The starting design is a nanobody modelled against a STAS/SEC14 domain-containing protein from Sphingomonas, lying along strands and loops near the target's N-terminus. Each effect described here comes from how a computed structure fares at its interface, and nothing is measured.

Target: MTLIPIADDPAFAAGIDPATRRLDFALFGHWDLPTVTRFETAIRATVARLPSLGIRPGDQVALFDTTRFTVQSPDVLAALGRIASDPRVTSRRIALVLASALLRMQAKRAMPHLAFFDSRDAALGWLAGNEPPPA

Starting nanobody: QVQLVESGGGLVQAGDSLRLSCAASGRTSDLVSLGWFRQAPGKERERVASIFLPDDYTDYADSVKGRFTISRDNAKRTLYLQMNTLKPEDTAVYYCAARDDYFIAYWGQGTQVTVSS

Modelled complex:
Amino acid sequence: MTLIPIADDPAFAAGIDPATRRLDFALFGHWDLPTVTRFETAIRATVARLPSLGIRPGDQVALFDTTRFTVQSPDVLAALGRIASDPRVTSRRIALVLASALLRMQAKRAMPHLAFFDSRDAALGWLAGNEPPPA
Amino acid sequence: QVQLVESGGGLVQAGDSLRLSCAASGRTSDLVSLGWFRQAPGKERERVASIFLPDDYTDYADSVKGRFTISRDNAKRTLYLQMNTLKPEDTAVYYCAARDDYFIAYWGQGTQVTVSS
Repeated sequence: MTLIPIADDPAFAAGIDPATRRLDFALFGHWDLPTVTRFETAIRATVARLPSLGIRPGDQVALFDTTRFTVQSPDVLAALGRIASDPRVTSRRIALVLASALLRMQAKRAMPHLAFFDSRDAALGWLAGNEPPPA
Repeated sequence: QVQLVESGGGLVQAGDSLRLSCAASGRTSDLVSLGWFRQAPGKERERVASIFLPDDYTDYADSVKGRFTISRDNAKRTLYLQMNTLKPEDTAVYYCAARDDYFIAYWGQGTQVTVSS
């Protein structure tokens, strides 16, 4: 696997795996709204890179590793939900990997169209296939 | 599985130069980025400069562009930050960081840089 790193921030990292047409994001810690703004900029930069790799924007899948992401305030979750619904940055399949049952319940309420997983391996398996998201 | 140790911090005057070093040990084969971050008192940690591997593409925060240079010596497993034309607002604890291909971050202990006017 050859990941192309795109962004490196204290609160998140971003990259592209062109072999699987996948965007990889990892989120860390407790965020404020300025951090969400930097994250949105990084997502846009990552999507903007796709044509140079021969990937039509929207044809990619996305993995968000939130296992090191703590419980967030309602305003941060709302802002993240708006980004998750933005058609300019959307992906064909979006998987979140979570370690916290509480964060999982909050994310499902805010972003019900995303698929949720307990492990990276399960998420990657789903992103590679055509099966429906798990319940 | 990566250990990082910074050195080279200190007290300098505005306009001076300083070079930070970061020695890496442990398992470094899966790293995708190396970087310098800093945290000033009362502020959040911010990115200063990054090297993205393996092509060594570099990127800088706007506040340091043209003054700071990130580099590495792969044979010595050492990351450098050359800081020229230092300003009082560059005063911070500087951290060396590395990330692997799962974005697990490894941090050094930090080294203090103080720039007096």

Numbering runs sequentially along each chain, and all changes are in the nanobody. Its Arg47, Ser50, Phe52 and Arg99 surround target Asp8, while Phe37 rests on target Asp9 and Pro10. In CDR3, Phe103 covers a largely nonpolar patch: target Leu3, Ala13, Ala14, Asp24, Phe25 and Ala26.

What follows from changing leucine 53 to valine and phenylalanine 103 to asparagine? Leu53 grazes target Pro5, and Phe103 covers the patch.

Prediction: The variant ranks far lower, with no reliable placement. Small, polar asparagine probably cannot replace the ring.

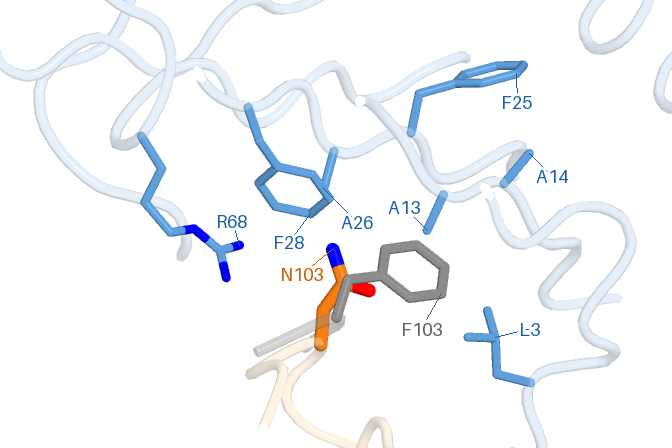
Phenylalanine 103 to asparagine, overlaid on the earlier pose near target Ala13 and Phe25, with old side chain gray, new orange and target blue. Dashes in these pictures mark polar contacts in a single prediction; some don't hold up in repeat predictions, and the text doesn't count them.

What about aspartate 101 to isoleucine with isoleucine 104 to glutamate? Asp101 brushes target Met1 and Leu3, and Ile104 brushes target Arg68.

Prediction: Binding is predicted to strengthen, making this the running best. Ile101 lies against Met1, plausibly a good nonpolar match, and Glu104 forms a salt bridge with Arg68. Their contributions cannot be separated.

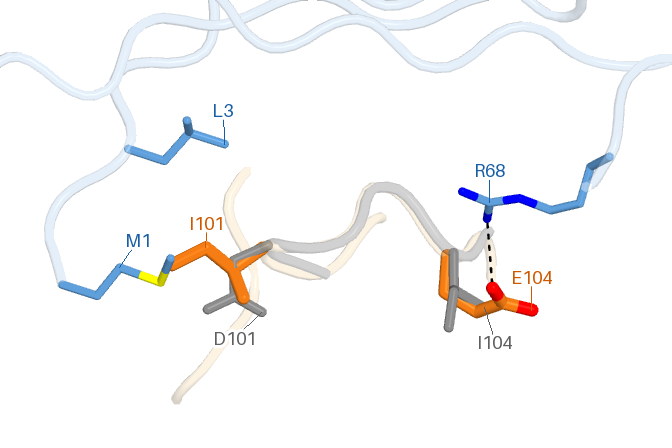
Aspartate 101 to isoleucine and isoleucine 104 to glutamate, with target Met1, Leu3 and Arg68.

How do arginine 99 to tryptophan and isoleucine 101 to leucine fare? Arg99 salt-bridges target Asp8, hydrogen-bonds to the Asp9 backbone and leans on Ala13 and Phe28. Ile101 touches target Met1.

Prediction: They are computed to be highly unfavorable, leaving no dependable pose. Losing the charge pair is the likelier cause.

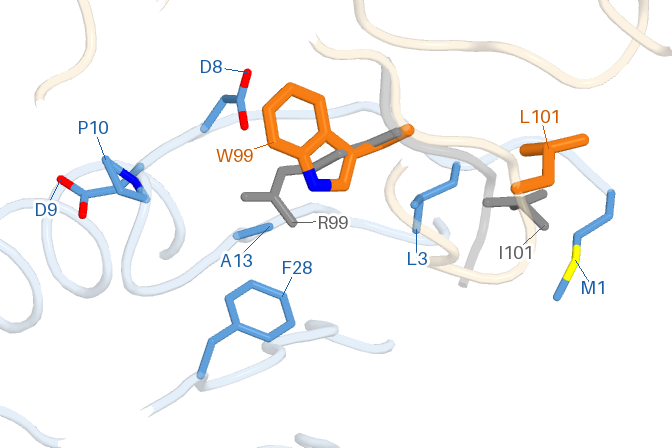
Arginine 99 to tryptophan and isoleucine 101 to leucine, overlaid near target Asp8 and Met1.

And if isoleucine 101 to leucine, beside target Met1, accompanies phenylalanine 103 to asparagine, over the patch?

Prediction: The variant ranks far lower and cannot be placed confidently. Asn103 recurs, again suggesting the ring matters.

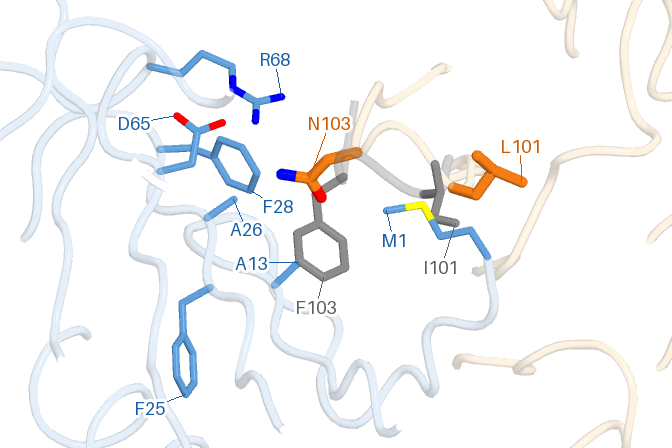
Isoleucine 101 to leucine and phenylalanine 103 to asparagine, overlaid near target Met1 and Phe25.

What of leucine 53 to serine and tyrosine 102 to lysine? Leu53 skims target Pro5. Tyr102 rests on target Arg120, and its backbone hydrogen-bonds to Arg68.

Prediction: The pair is predicted to destabilize the complex greatly. With no trustworthy pose, the cause stays unclear.

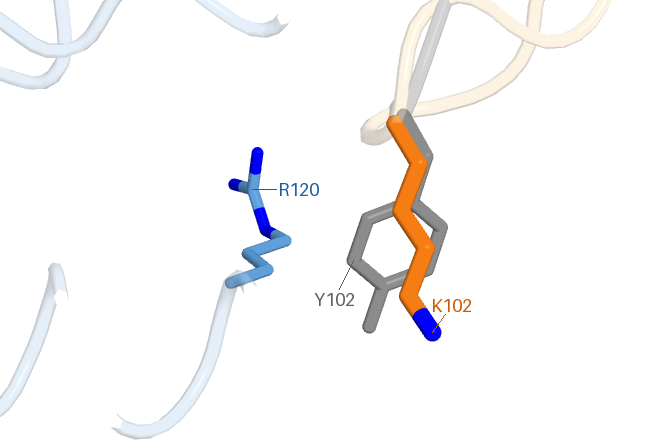
Tyrosine 102 to lysine, with target Arg120.

Suppose we change valine 32 to threonine and glutamate 104 to glutamine? Val32 sits on target Pro5, and Glu104 pairs with target Arg68.

Prediction: This is inferior by the score. Thr32 keeps its contact, while Gln104 only brushes Arg68. Added polarity against proline may contribute, but neither change is isolated.

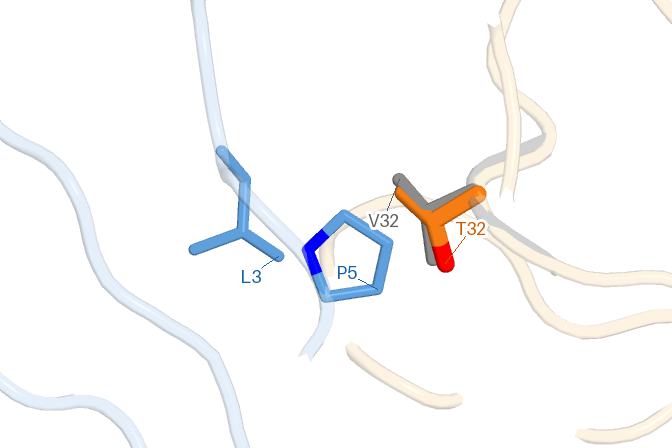
Valine 32 to threonine, with target Leu3 and Pro5.

What do serine 33 to alanine and arginine 99 to tyrosine do? Ser33 grazes target Asp8, which Arg99 salt-bridges.

Prediction: Binding is predicted to weaken sharply, and the placement becomes uncertain. Neutral tyrosine presumably leaves Asp8 without its counter-charge.

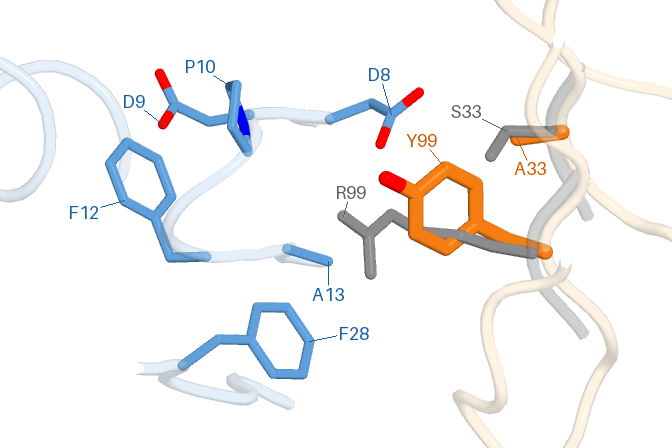
Serine 33 to alanine and arginine 99 to tyrosine, overlaid near target Asp8 and Phe28.

How about arginine 99 to threonine with tyrosine 102 to leucine? The old side chains meet target Asp8 and Arg120, respectively.

Prediction: The variant is far inferior by the score, with no credible pose. Threonine lacks arginine's reach and charge, a likely reason.

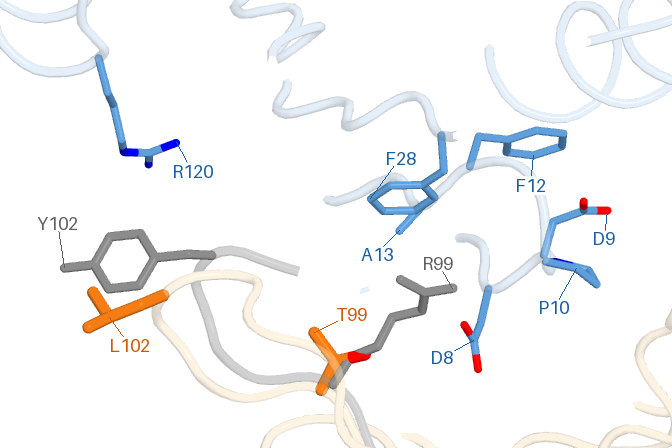
Arginine 99 to threonine and tyrosine 102 to leucine, overlaid near target Asp8 and Arg120.

What comes of serine 33 to tyrosine and serine 50 to histidine? Ser33 lightly touches target Asp8, and Ser50 hydrogen-bonds to it.

Prediction: It ranks far lower, without a reliable arrangement. Two rings may crowd the space around Asp8.

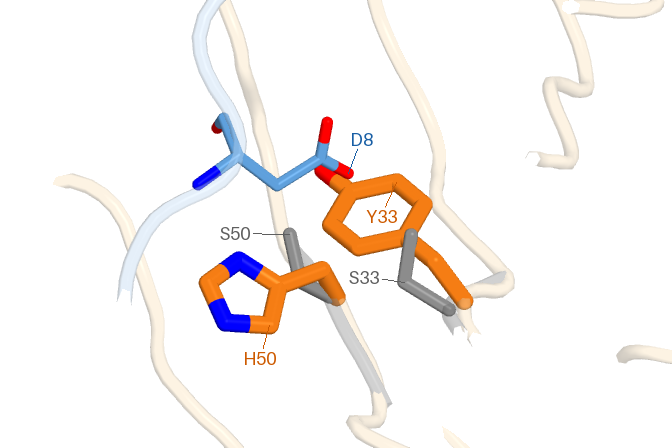
Serine 33 to tyrosine and serine 50 to histidine, overlaid near target Asp8.

Where do glutamate 104 to threonine and alanine 105 to serine lead? Glu104 salt-bridges target Arg68, and Ala105 has no lasting contact.

Prediction: The variant ranks higher and becomes the running best. Thr104 merely grazes Arg68, so that salt bridge is dispensable, and Ser105 brushes target Phe28 and Arg68. Nanobody Arg47 now presses on target Asp8, and Arg99 gains a hydrogen bond to the target's Phe12 backbone, suggesting the loop settles more closely.

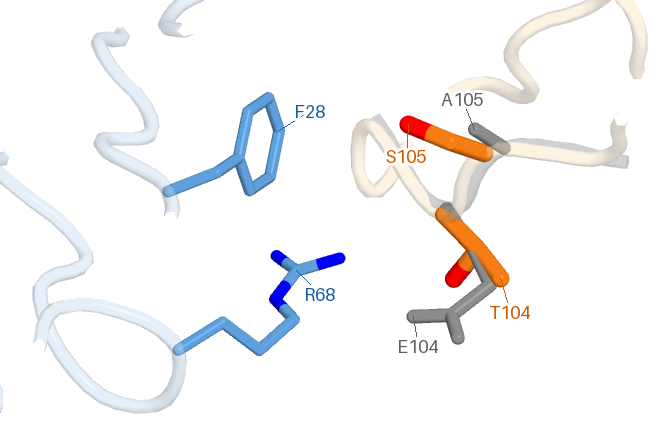
Glutamate 104 to threonine and alanine 105 to serine, with target Phe28 and Arg68.

What about phenylalanine 103 to histidine and serine 105 to alanine? Phe103 covers the patch, and Ser105 skims target Phe28 and Arg68.

Prediction: The result is computed to be strongly unfavorable, with no convincing pose. Earlier designs docked with Ala105, so suspicion falls on the smaller, more polar histidine.

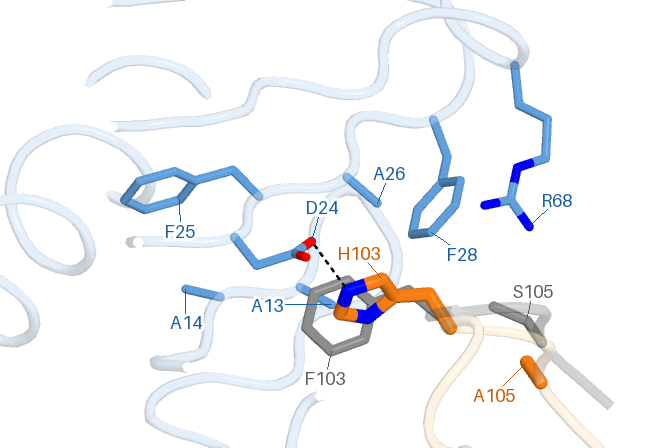
Phenylalanine 103 to histidine and serine 105 to alanine, with target Ala13, Phe25 and Phe28.

How do serine 33 to threonine, tyrosine 102 to arginine and phenylalanine 103 to tryptophan fare? Ser33 grazes target Asp8, Tyr102 meets target Arg120 and Arg68, and Phe103 occupies the patch.

Prediction: Superior by the score, this becomes the running best. Thr33 rests on target Pro5 and Asp8. Trp103 gives up target Phe25 but adds Pro5, Gly15 and a hydrogen bond to Asp24. Arg102 sits near the like-charged Arg120, so the gain plausibly comes from the other two changes, though none is tested alone.

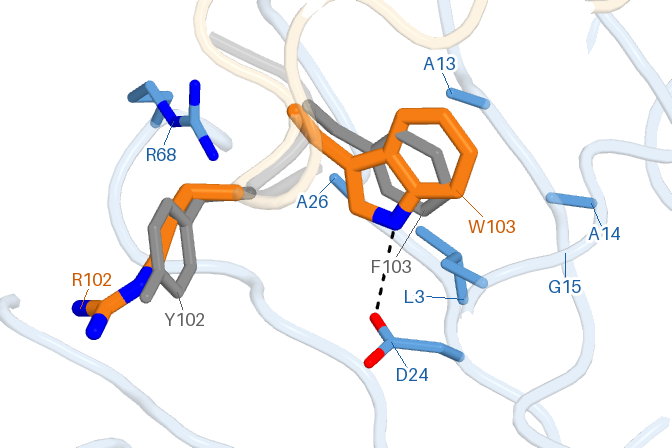
Tyrosine 102 to arginine and phenylalanine 103 to tryptophan, with target Leu3, Asp24 and Arg68.

What happens with valine 32 to isoleucine and leucine 53 to arginine? Val32 lies on target Pro5, which Leu53 just reaches.

Prediction: The ranking is essentially unchanged, and the running best stays. Ile32 shifts to target Met1 and Leu3, perhaps an even trade, while Arg53 still only grazes Pro5.

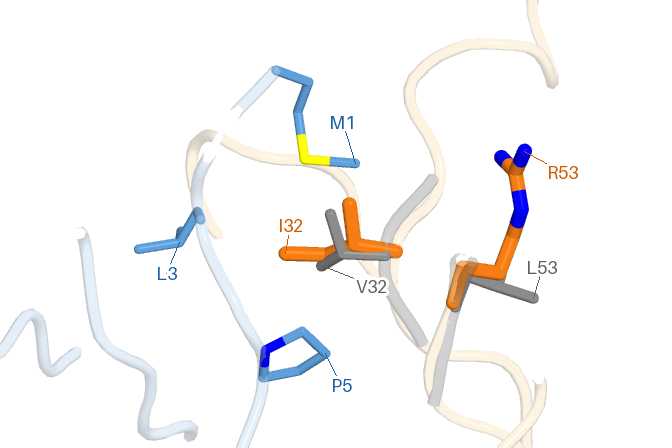
Valine 32 to isoleucine and leucine 53 to arginine, with target Met1, Leu3 and Pro5.

And glycine 35 to arginine, leucine 53 to phenylalanine and tryptophan 103 to tyrosine? Gly35 brushes target Asp8, Leu53 brushes Pro5, and Trp103 covers the patch and bonds to Asp24.

Prediction: They are predicted to destabilize the complex severely, leaving the pose unresolved. Arginine may not fit glycine's space, but any of the three could be responsible.

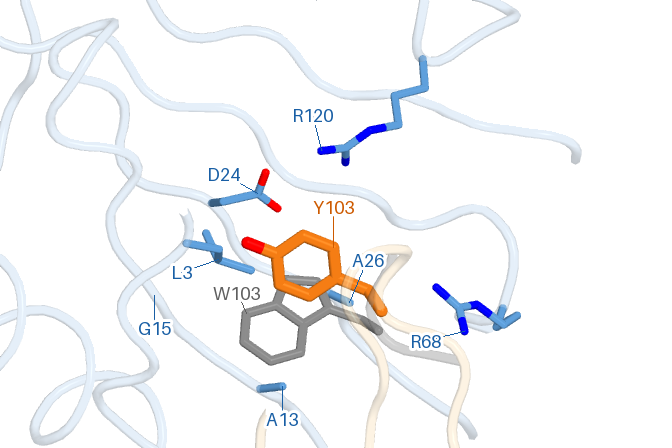
Tryptophan 103 to tyrosine, overlaid near target Leu3, Ala13 and Asp24.

What of arginine 99 to glycine and isoleucine 101 to asparagine? Arg99 holds target Asp8 and the Asp9 and Phe12 backbones, and Ile101 lies on target Met1.

Prediction: The variant ranks far lower, with no secure placement, probably because glycine offers none of arginine's side-chain bonds.

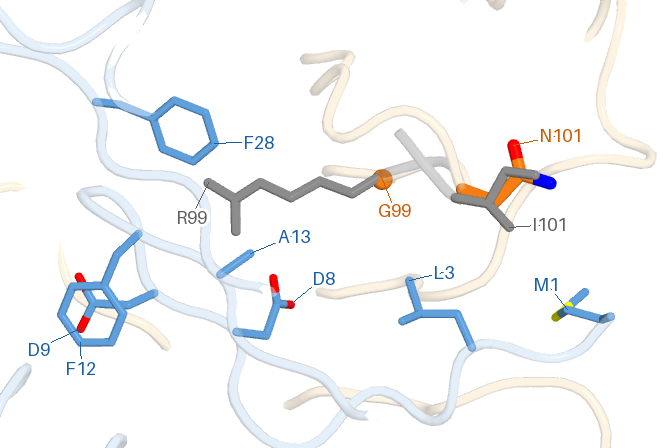
Arginine 99 to glycine and isoleucine 101 to asparagine, overlaid near target Asp8 and Met1.

What follows leucine 31 to isoleucine, phenylalanine 52 to arginine and arginine 99 to tyrosine? Leu31 makes no consistent contact, Phe52 lies along target Pro5 through Asp8, and Arg99 pairs with Asp8.

Prediction: Binding is predicted to weaken greatly, and no reliable pose emerges. A new arginine at 52 apparently cannot compensate for the one lost at 99.

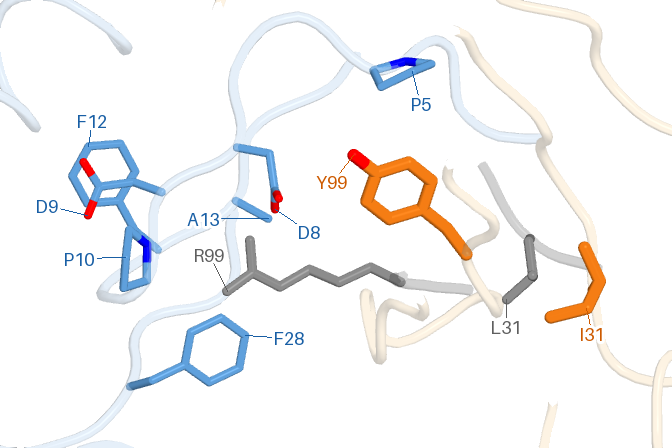
Leucine 31 to isoleucine and arginine 99 to tyrosine, with target Pro5, Asp8 and Phe28.

Suppose we change valine 32 to leucine and leucine 34 to proline? Val32 contacts target Pro5, and Leu34 skims target Asp8.

Prediction: This is computed to be unfavorable. Leu32 touches target Leu3 and Pro5, while Pro34 loses contact. Proline may distort the nanobody's backbone here.

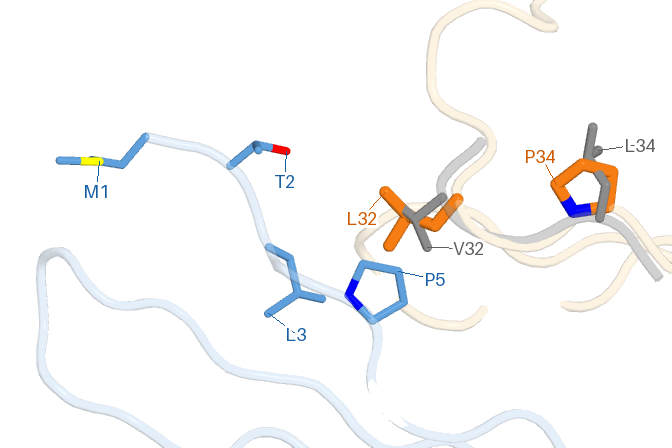
Valine 32 to leucine and leucine 34 to proline, with target Leu3 and Pro5.

What do serine 29 to leucine and serine 50 to threonine do? Ser29 has no steady partner, and Ser50 hydrogen-bonds to target Asp8.

Prediction: The variant ranks about level and is not carried forward. Leu29 finds no partner either. Thr50 keeps the hydrogen bond and also leans on Asp8, so a small hydroxyl side chain seems sufficient.

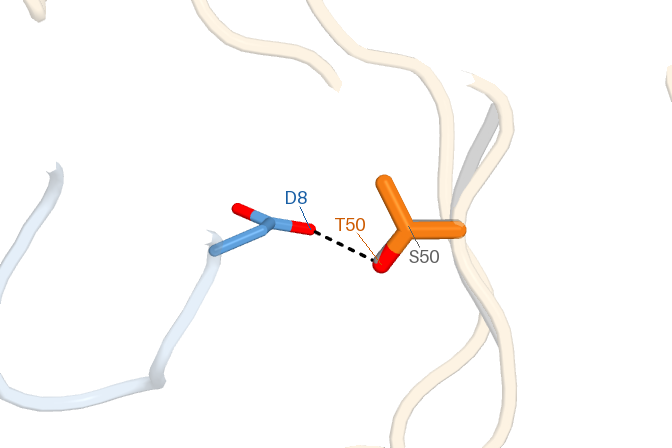
Serine 50 to threonine, with target Asp8.

The overall best carries Thr33, Ile101, Arg102, Trp103, Thr104 and Ser105. It ranks far higher than the start, and its predicted interface is confident.

Final nanobody: QVQLVESGGGLVQAGDSLRLSCAASGRTSDLVTLGWFRQAPGKERERVASIFLPDDYTDYADSVKGRFTISRDNAKRTLYLQMNTLKPEDTAVYYCAARDIRWTSYWGQGTQVTVSS

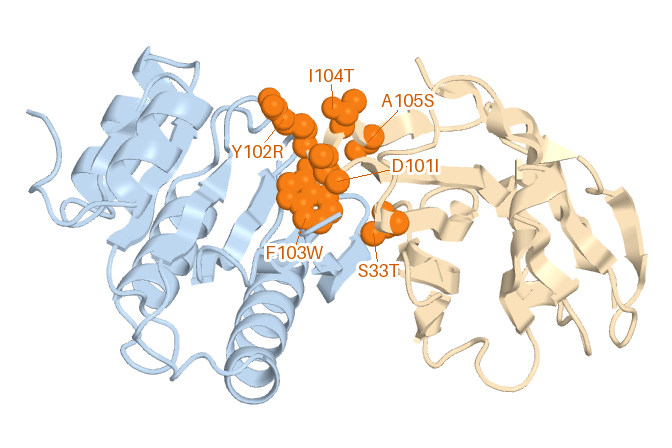
The final complex, target pale blue and nanobody pale orange, with side chains that differ from the start as orange spheres.

The predictions favor two anchors on the nanobody. One is Arg99 against target Asp8, supported by Arg47, Phe52 and small hydroxyl side chains at 33 and 50. The other is tryptophan or phenylalanine at 103, over the target's Leu3, Ala13, Ala14 and Ala26. Nonpolar residues at 32 and 101 suit the target's N-terminal stretch, and position 104 needs no charge.

They disfavor replacing Arg99, putting asparagine or histidine at 103, adding bulk around target Asp8 and placing proline at 34. Every variant carries several changes, so these preferences remain inferences.